Client: The target is a YopX protein domain-containing protein from Bacteroidota: MKYFKRHWDENRGDQYEIWGKSVWFFETGNNGEVLRQIEVYENGKILKYDNQNLEDEFGGLSDQNLDLSEFENYSIDKDEFENKWK

The starting antibody Fv is: VH: EVQLQESGPGLVKPSQSLSLTCTVTGYSIEDERTWNWLRQLPGNKLEWMGYIFGFVGTNYNPSLKRRISITRDTSKNQFFLQLNSVTTEDTATYYCARVDEKTPPGLGYWGQGTSVTVSS VL: DIQMTQTTSSLSASLGDRVTISCRASQDVSNYLNWYQQKPDGTVKLLIYYASNLYSGVPSRFSGSGSGTDYSLTISNLDQDDIATYFCQQYGSLPYTFGGGTKLEIK

Here is the predicted structure of the unmutated complex.
């Protein structure tokens, strides 16, 4: 399992624009399949997705693998991910 | 200036997948918030299909019932629509569109549209 | 889903006229409503956002009004370039939904 944390430096661009910018957390397989996903917004909103909670009115779990070469400098350990997931 | 161009097959057989490409020029798709697919069905019926945002965030119209996938390739500055298990009811003109950064979620930039017929 | 209704599907008017196109939502959309113009060649442009704000580059003879469930697009001093189909679109909740369109013709 691989774990990542990365800033998205833009607002959403939908009706939730006022949520602000976000930090994204990913748990992936070795080939980049997204297994769990956390989105943390500046207004305090937190969205969490996995195979039991695939989607809601705000989005869903990625159905596209992460390009791991784009995320190699954003690795975090499992404990940091789990602390945000809980 | 931002320009969007749809491309893909104009004819798809029932039960197959429809695959379309939106090629973006004038801006990086990493710098924009939502990249949308829409379609116009017979009878002027415009339908929002979904968007991609952030790194890999997506939001889809529930009417498409997990048949839809929207992806992107940032190295080519393109994003894609895949619609699985098509029927003749998926015959439409398909548009890609970008939200305007000052008027979200208003779609300020549209492709010219591409006609897709689903037929045997 | 919020249903958007444009009861007038076709409208005929003369150059220089003032026309109003109506749009009704099945529930309150709190001014989260856009208007789009689709030209006969299929080209689509945003006209009005947030019910009444004019999008950049749109002539001031276009205006939007309304609140709650009832919204209108007004086009003053009609010219030939206004031959198009006009759609309202709500974004108060997902999925985004469009009205059935109102086709404007110049006689």
């Amino acid at each position: 399992m691989k774990y990542f944390k990365r800033h998205w430096d833009e607002n959403r661009g939908d009706q939730y624009e006022i949520w602000g910018k976000s930090v994204w957390f990913f748990e992936t397989g070795n080939n980049g399949e997204v297994l769990r996903q956390i989105e943390v917004y500046e207004n305090g909103k937190i969205l969490k997705y996995d195979n039991q909670n695939l989607e809601d009115e705000f989005g869903g779990l990625s159905d596209q693998n992460l390009d791991l070469s784009e995320f190699e400098n954003y690795s975090i350990d499992k404990d940091e991910f789990e602390n945000k997931w809980k | 200036e931002v320009q969007l161009q749809e491309s893909g097959p104009g004819l798809v057989k029932p039960s197959q997948s429809l695959s379309l490409t939106c090629t973006v020029t004038g801006y990086s798709i990493e710098d924009e918030r939502t990249w949308n697919w829409l379609r116009q069905l017979p009878g002027n019926k415009l339908e929002w299909m979904g968007y991609i945002f952030g790194f890999v965030g997506t939001n889809y119209n529930p009417s498409l019932k997990r048949r839809i996938s929207i992806t992107r390739d940032t190295s080519k500055n393109q994003f894609f629509l895949q619609l699985n298990s098509v029927t003749t009811e998926d015959t439409a003109t398909y548009y890609c569109a970008r939200v305007d950064e000052k008027t979200p979620p208003g779609l300020g930039y549209w492709g010219q549209g591409t006609s897709v017929t689903v037929s045997s | 889903d919020i249903q958007m209704t444009q009861t007038t599907s076709s409208l005929s008017a003369s150059l220089g006229d003032r026309v109003t196109i109506s749009c009704r939502a099945s529930q309150d959309v709190s001014n989260y409503l856009n208007w789009y113009q689709q030209k006969p060649d299929g080209t689509v442009k945003l006209l009005i956002y947030y019910a009444s704000n004019l999008y950049s580059g749109v002539p001031s003879r276009f205006s939007g009004s309304g609140s709650g469930t009832d919204y209108s697009l007004t086009i003053s001093n009609l010219d030939q370039d206004d031959i198009a189909t006009y759609f309202c679109q709500q974004y108060g909740s997902l999925p985004y939904t469009f009205g059935g369109g109102t086709k404007l013709e110049i006689k």

Consultant: All structures and binding outcomes here are computed predictions, not laboratory measurements.

Client: Numbering each chain sequentially, with H: for heavy, L: for light and no prefix for the target, the first design is H:F53Y. What happens?

Consultant: H:F53, in CDR-H2, rests against R12 and W24. The change is predicted to be neutral and is not kept. Tyrosine preserves both contacts and adds hydrogen bonds to R12 and E39, which may only repay the cost of taking its hydroxyl out of water.

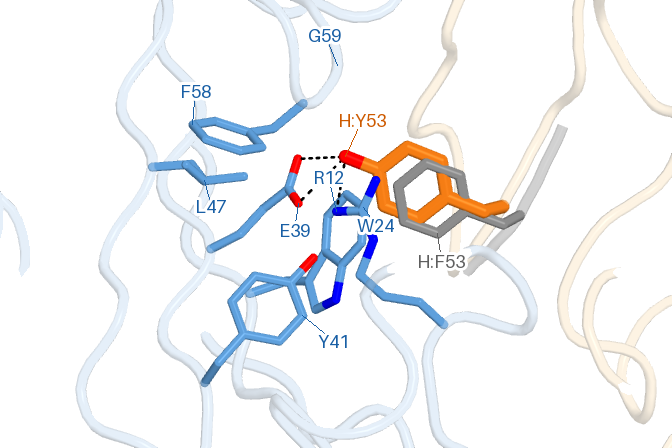
H:F53Y near R12, W24 and E39, with the old side chain gray, the new one orange and target residues blue. Dashes in these pictures mark polar contacts in a single prediction; only those that persist from model to model count as bonds in the text.

Client: What about H:F53M at the same position?

Consultant: Replacing the ring beside R12 and W24 with a flexible chain is predicted to weaken binding greatly. No reliable bound arrangement emerges. Since tyrosine is tolerated, a flat aromatic face probably matters against this arginine and tryptophan.

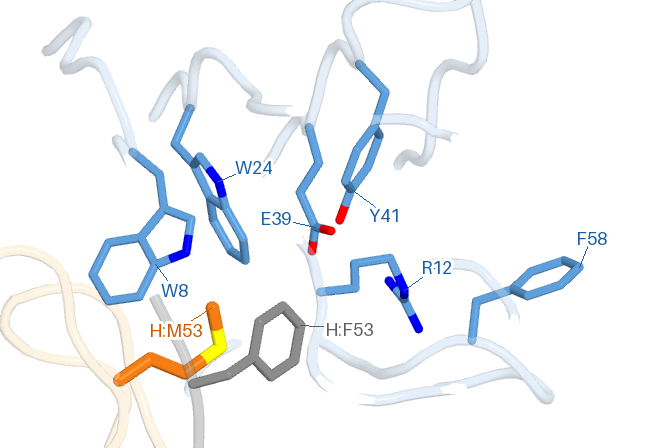
H:F53M with W8, R12 and W24 of the target.

Client: How does H:D31E in CDR-H1 fare?

Consultant: H:D31 only grazes E10. By the model, this design is about as likely to bind as the start, which stays in place. The glutamate brushes W8, and H:R33 loses its salt bridge to E17. Keeping the same charge at a marginal contact seems to matter little.

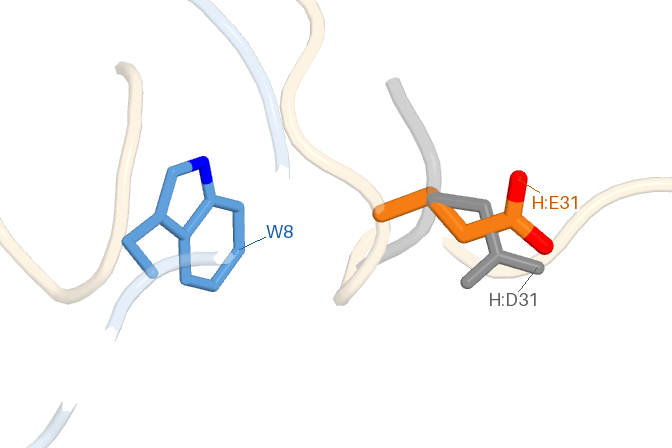
H:D31E beside the target's W8.

Client: And H:F55L, back in CDR-H2?

Consultant: H:F55 nestles among R6, H7, W8, W24, F26 and F71. Leucine is predicted to leave binding about the same and is not adopted. It gives up H7 and W8 but reaches the rest, suggesting that hydrophobic bulk suffices for this largely aromatic patch.

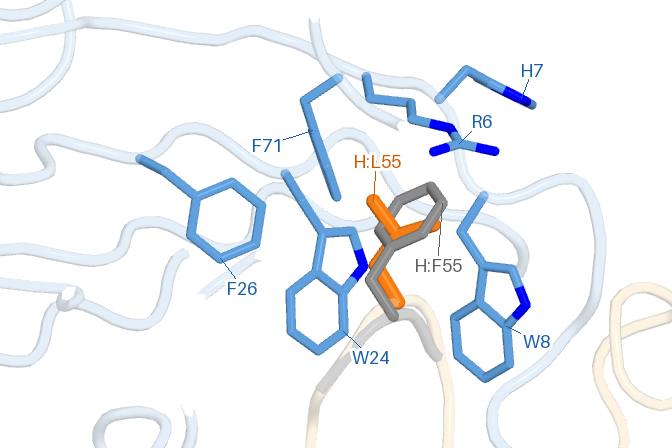
H:F55L among R6, H7, W8, W24, F26 and F71.

Client: What does H:G57Y do in that loop?

Consultant: H:G57 makes only glancing contact with W24. The change is predicted to be deleterious. The modelled complex is too uncertain to show why, though a large ring may crowd the site or disturb a backbone shape that glycine allows.

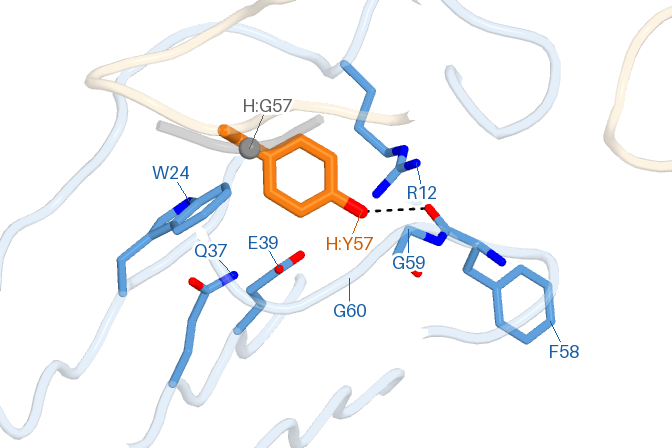
H:G57Y near W24, Q37, E39 and F58.

Client: Suppose H:F55D, H:G57K and L:L94I come together.

Consultant: H:F55 occupies the aromatic patch, H:G57 skims W24, and L:L94 in CDR-L3 lightly meets Q15 and E57. By the model, this design is much less likely to bind than the start, and it has no dependable placement. Burying aspartate among aromatic rings is a plausible cause, but the changes cannot be separated.

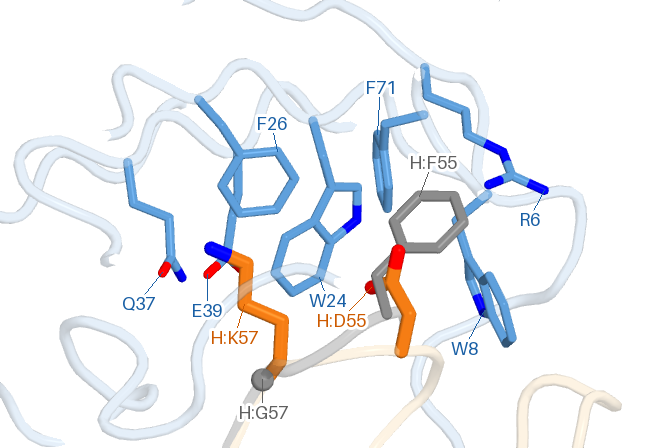
H:F55D and H:G57K laid onto the earlier design's pose, near W24, F26, E39 and F71.

Client: How about H:E30T, H:R33E and H:P104E?

Consultant: In CDR-H1, H:E30 lies near the similarly charged E70, while H:R33 forms salt bridges with E10 and E17 and lies along N11, R12 and G13. H:P104 in CDR-H3 touches G13 and E17. The combination is predicted to weaken binding sharply. Its contacts cannot be trusted, but new acids facing an acidic loop could outweigh any relief near E70.

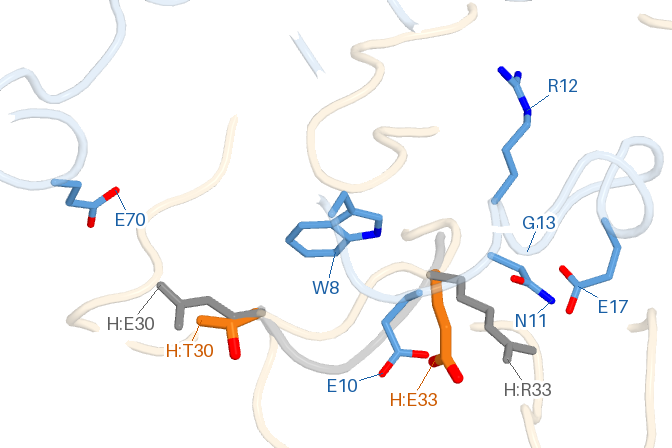
H:R33E and H:E30T overlaid on the earlier design's pose, with E10, E17 and E70.

Client: What comes of H:E32G?

Consultant: H:E32, in CDR-H1, has just a faint contact with W8. The change is predicted to strengthen binding greatly, making this the best design so far. Glycine only skirts W8 and E10, while L:L94 settles against Q15. These contacts hardly explain so large a gain. Removing negative charge near an acidic surface, or freeing the backbone next to H:R33, may contribute.

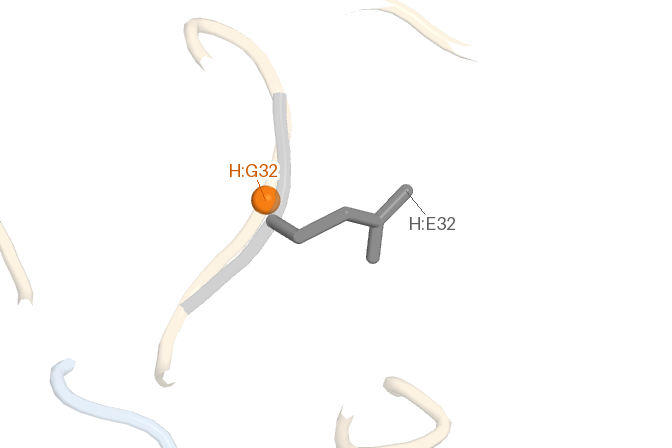
H:E32G, with no target residue close enough to be drawn.

Client: With H:E32G carried forward, what do H:R33T, H:G54E and H:P104V do?

Consultant: H:R33 pairs with E10 and E17, H:G54 in CDR-H2 grazes W8 and W24, and H:P104 meets G13 and E17. Together the changes are predicted to be strongly deleterious, with no credible complex to inspect. Losing the arginine and putting an acid beside the tryptophans are both possible causes.

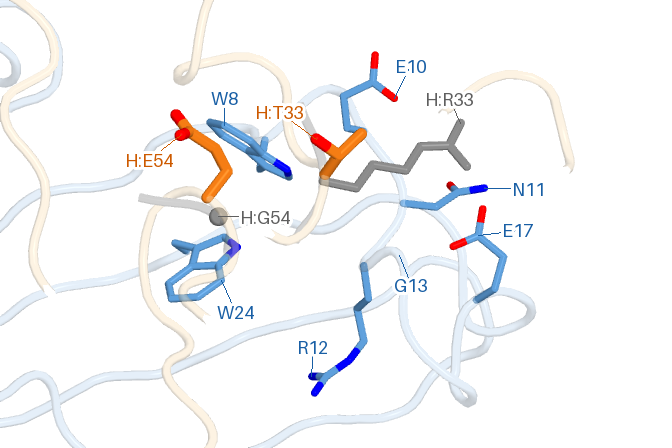
H:R33T and H:G54E placed on the earlier design's pose, near W8, E10, E17 and W24.

Client: And the combination of H:T34N, H:T103G and L:L94F?

Consultant: H:T34 in CDR-H1 sits against G13, H:T103 in CDR-H3 has no consistent partner, and L:L94 leans on Q15. This design is more likely to bind, by the model, and becomes the best design so far.

H:N34 hydrogen bonds to the backbone of R12 and G13, H:G103 brushes E17, and L:F94 spreads across D14, Q15 and Y16. Nearby, H:F53 gains W8, H:P105 gains G13, and H:R33 lies against E17 but loses its E10 salt bridge. H:P104 lets go of G13 and E17. The backbone bonds and broader ring may both help, though no single change can take the credit.

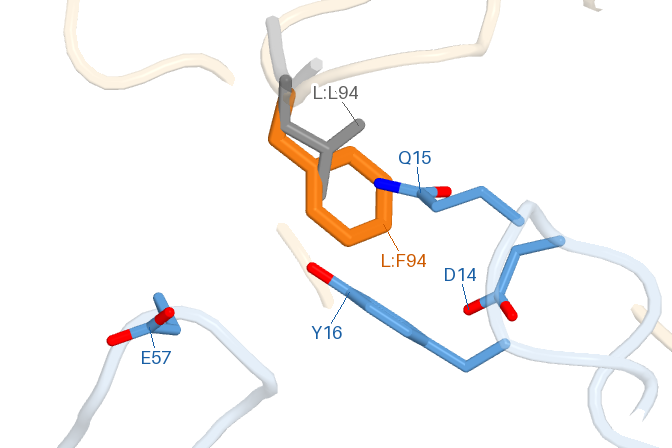
L:L94F with D14, Q15, Y16 and E57.

Client: Keeping those three as well, what does L:Y91N do?

Consultant: L:Y91, in CDR-L3, rests on Q15. The change is predicted to be neutral, so tyrosine stays. Asparagine scarcely reaches Q15, but other light-chain rings surround that residue and may make this one dispensable.

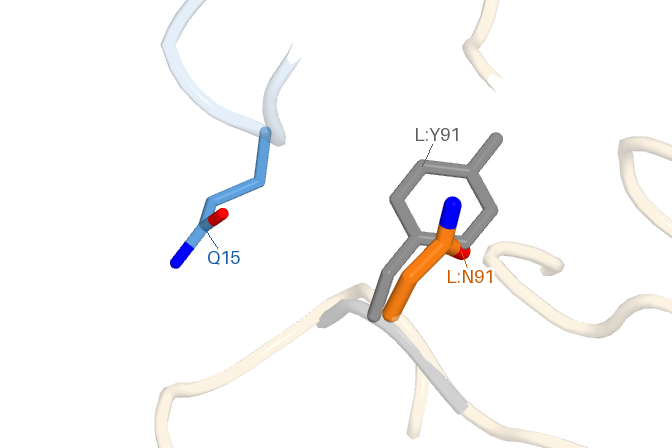
L:Y91N beside the target's Q15.

Client: What happens with H:F53W, H:P105S and L:S93K?

Consultant: H:F53 now contacts W8, R12 and W24, H:P105 in CDR-H3 covers G13 and D14, and L:S93 in CDR-L3 skims Q15. The set is predicted to weaken binding greatly against the best design so far.

Tryptophan keeps the old partners and adds Y41, H:S105 makes a backbone-to-backbone hydrogen bond with G13, and L:K93 stays marginal. H:R33 also fits less closely against E17. The contacts offer no clear explanation; an oversized ring or the loss of proline's rigidity might be responsible.

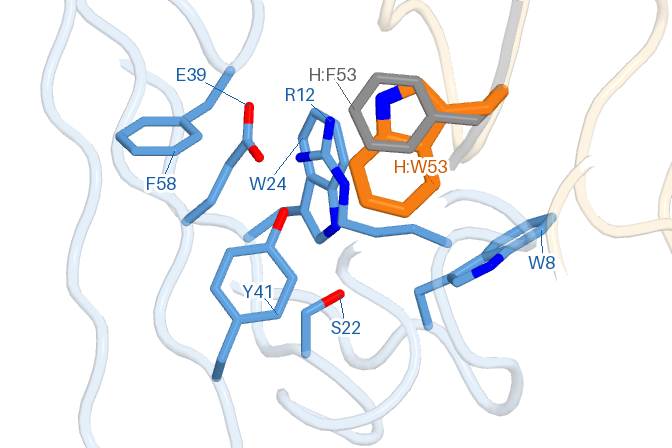
H:F53W among W8, R12, W24 and Y41.

Client: What about H:R33E by itself?

Consultant: H:R33 lies along E10, N11, G13 and E17, with a salt bridge to E17. By the model, the reversed charge makes the design far less likely to bind. Glutamate still touches G13 but sits close to the negative charges of E10 and E17. This isolates the position, and suggests that lost attraction and added repulsion are costly here.

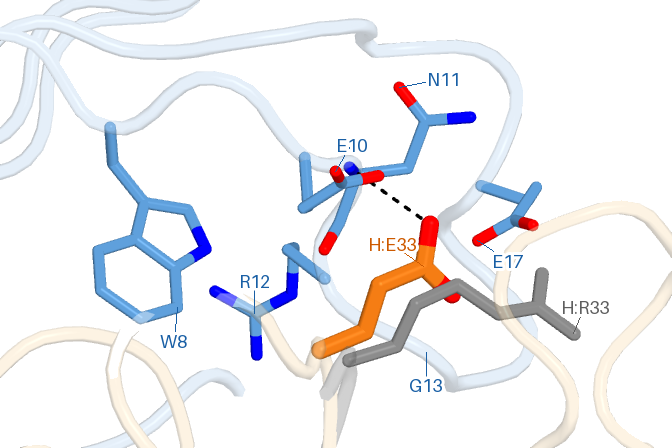
H:R33E with E10, N11, G13 and E17.

Client: How do H:R33T, H:F53Y and L:F94Y fare together?

Consultant: They replace the arginine on the acidic loop, the ring against W8, R12 and W24, and the ring across D14, Q15 and Y16. The result is predicted to be highly deleterious.

H:T33 retains only E10, H:Y53 keeps its partners and adds N11, and L:Y94 merely grazes Q15. H:N59 also loses its hydrogen bonds to the target backbone. H:F53Y alone is neutral in the starting design, so the other two changes are likelier causes, though that is an inference.

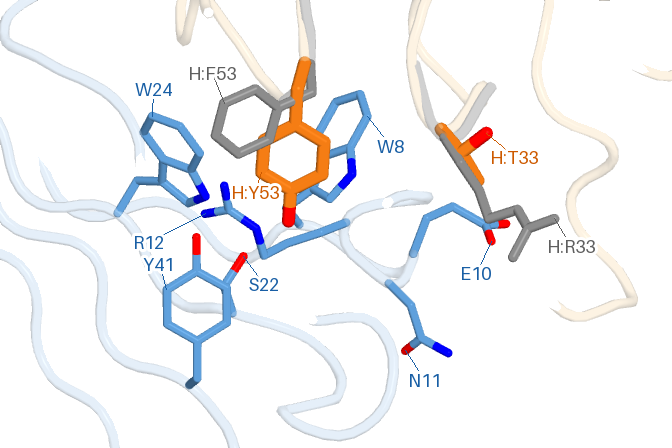
H:F53Y and H:R33T near W8, E10, N11, R12 and W24.

Client: What is the effect of H:N59Y?

Consultant: H:N59, in CDR-H2, hydrogen bonds to the backbone of F58 and G59. Tyrosine is predicted to weaken binding. It lies against E57 and F58 without those bonds. Although H:Y51 gains a hydrogen bond to R12 and H:R72 a salt bridge to E70, the small amide apparently suits this stretch of backbone better.

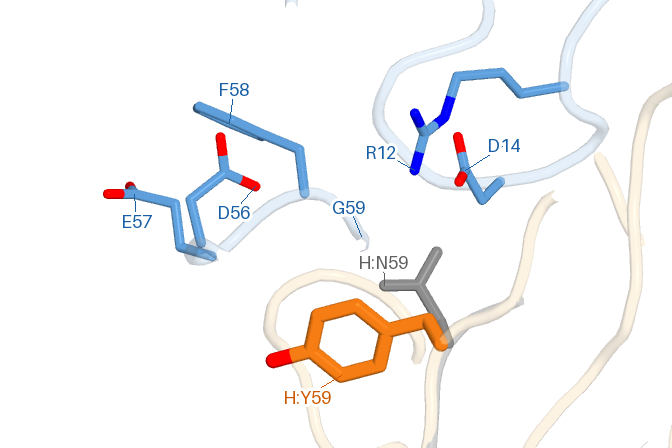
H:N59Y beside E57, F58 and G59.

Client: And H:V99L in CDR-H3?

Consultant: H:V99 only just reaches G13. The change is predicted to weaken binding by a wide margin. Leucine presses against G13, while H:R33 loses its close fit along E10, N11 and G13, despite gaining a salt bridge to E10. The larger side chain probably displaces the arginine from the loop.

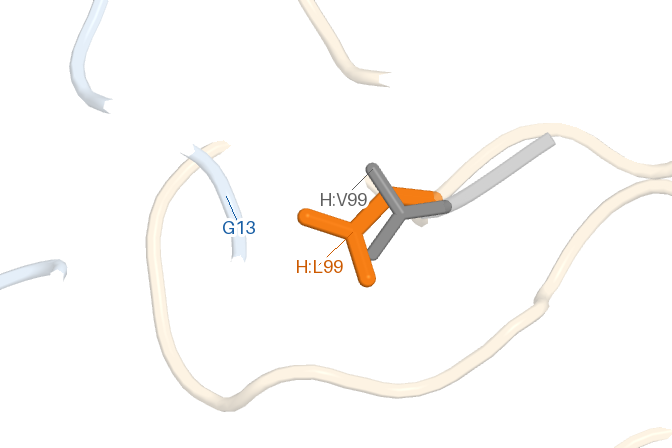
H:V99L next to the target's G13.

Client: Which design is best overall?

Consultant: The one carrying H:E32G, H:T34N, H:T103G and L:L94F. By the model, it is far more likely to bind than the start, and its interface is predicted with confidence. Its sequence is: VH: EVQLQESGPGLVKPSQSLSLTCTVTGYSIEDGRNWNWLRQLPGNKLEWMGYIFGFVGTNYNPSLKRRISITRDTSKNQFFLQLNSVTTEDTATYYCARVDEKGPPGLGYWGQGTSVTVSS VL: DIQMTQTTSSLSASLGDRVTISCRASQDVSNYLNWYQQKPDGTVKLLIYYASNLYSGVPSRFSGSGSGTDYSLTISNLDQDDIATYFCQQYGSFPYTFGGGTKLEIK

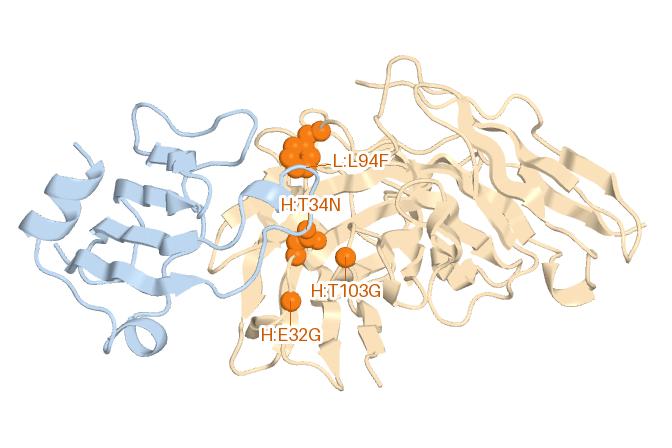
The whole final complex, with the target pale blue, the binder pale orange and side chains that differ from the start as orange spheres.

Client: So what does this target want from a binder?

Consultant: The predictions favor a close fit around the acidic stretch from E10 to E17. That means arginine at H:33, glycine in place of glutamate at H:32, and valine over leucine at H:99. They also favor, as a group, asparagine at H:34 to bond with the target backbone, glycine at H:103, and phenylalanine at L:94 across D14, Q15 and Y16.

In CDR-H2, they favor phenylalanine or tyrosine at H:53 against R12 and W24, a hydrophobic residue such as phenylalanine or leucine at H:55, glycine at H:57, and asparagine at H:59 to meet the backbone of F58 and G59.

They argue against an acid at H:33, methionine at H:53 and extra bulk at H:57, H:59 or H:99. Acids facing the aromatic patch also look unfavorable, although that evidence comes only from combined changes. Added contacts alone do not ensure stronger predicted binding, especially when they unsettle H:R33.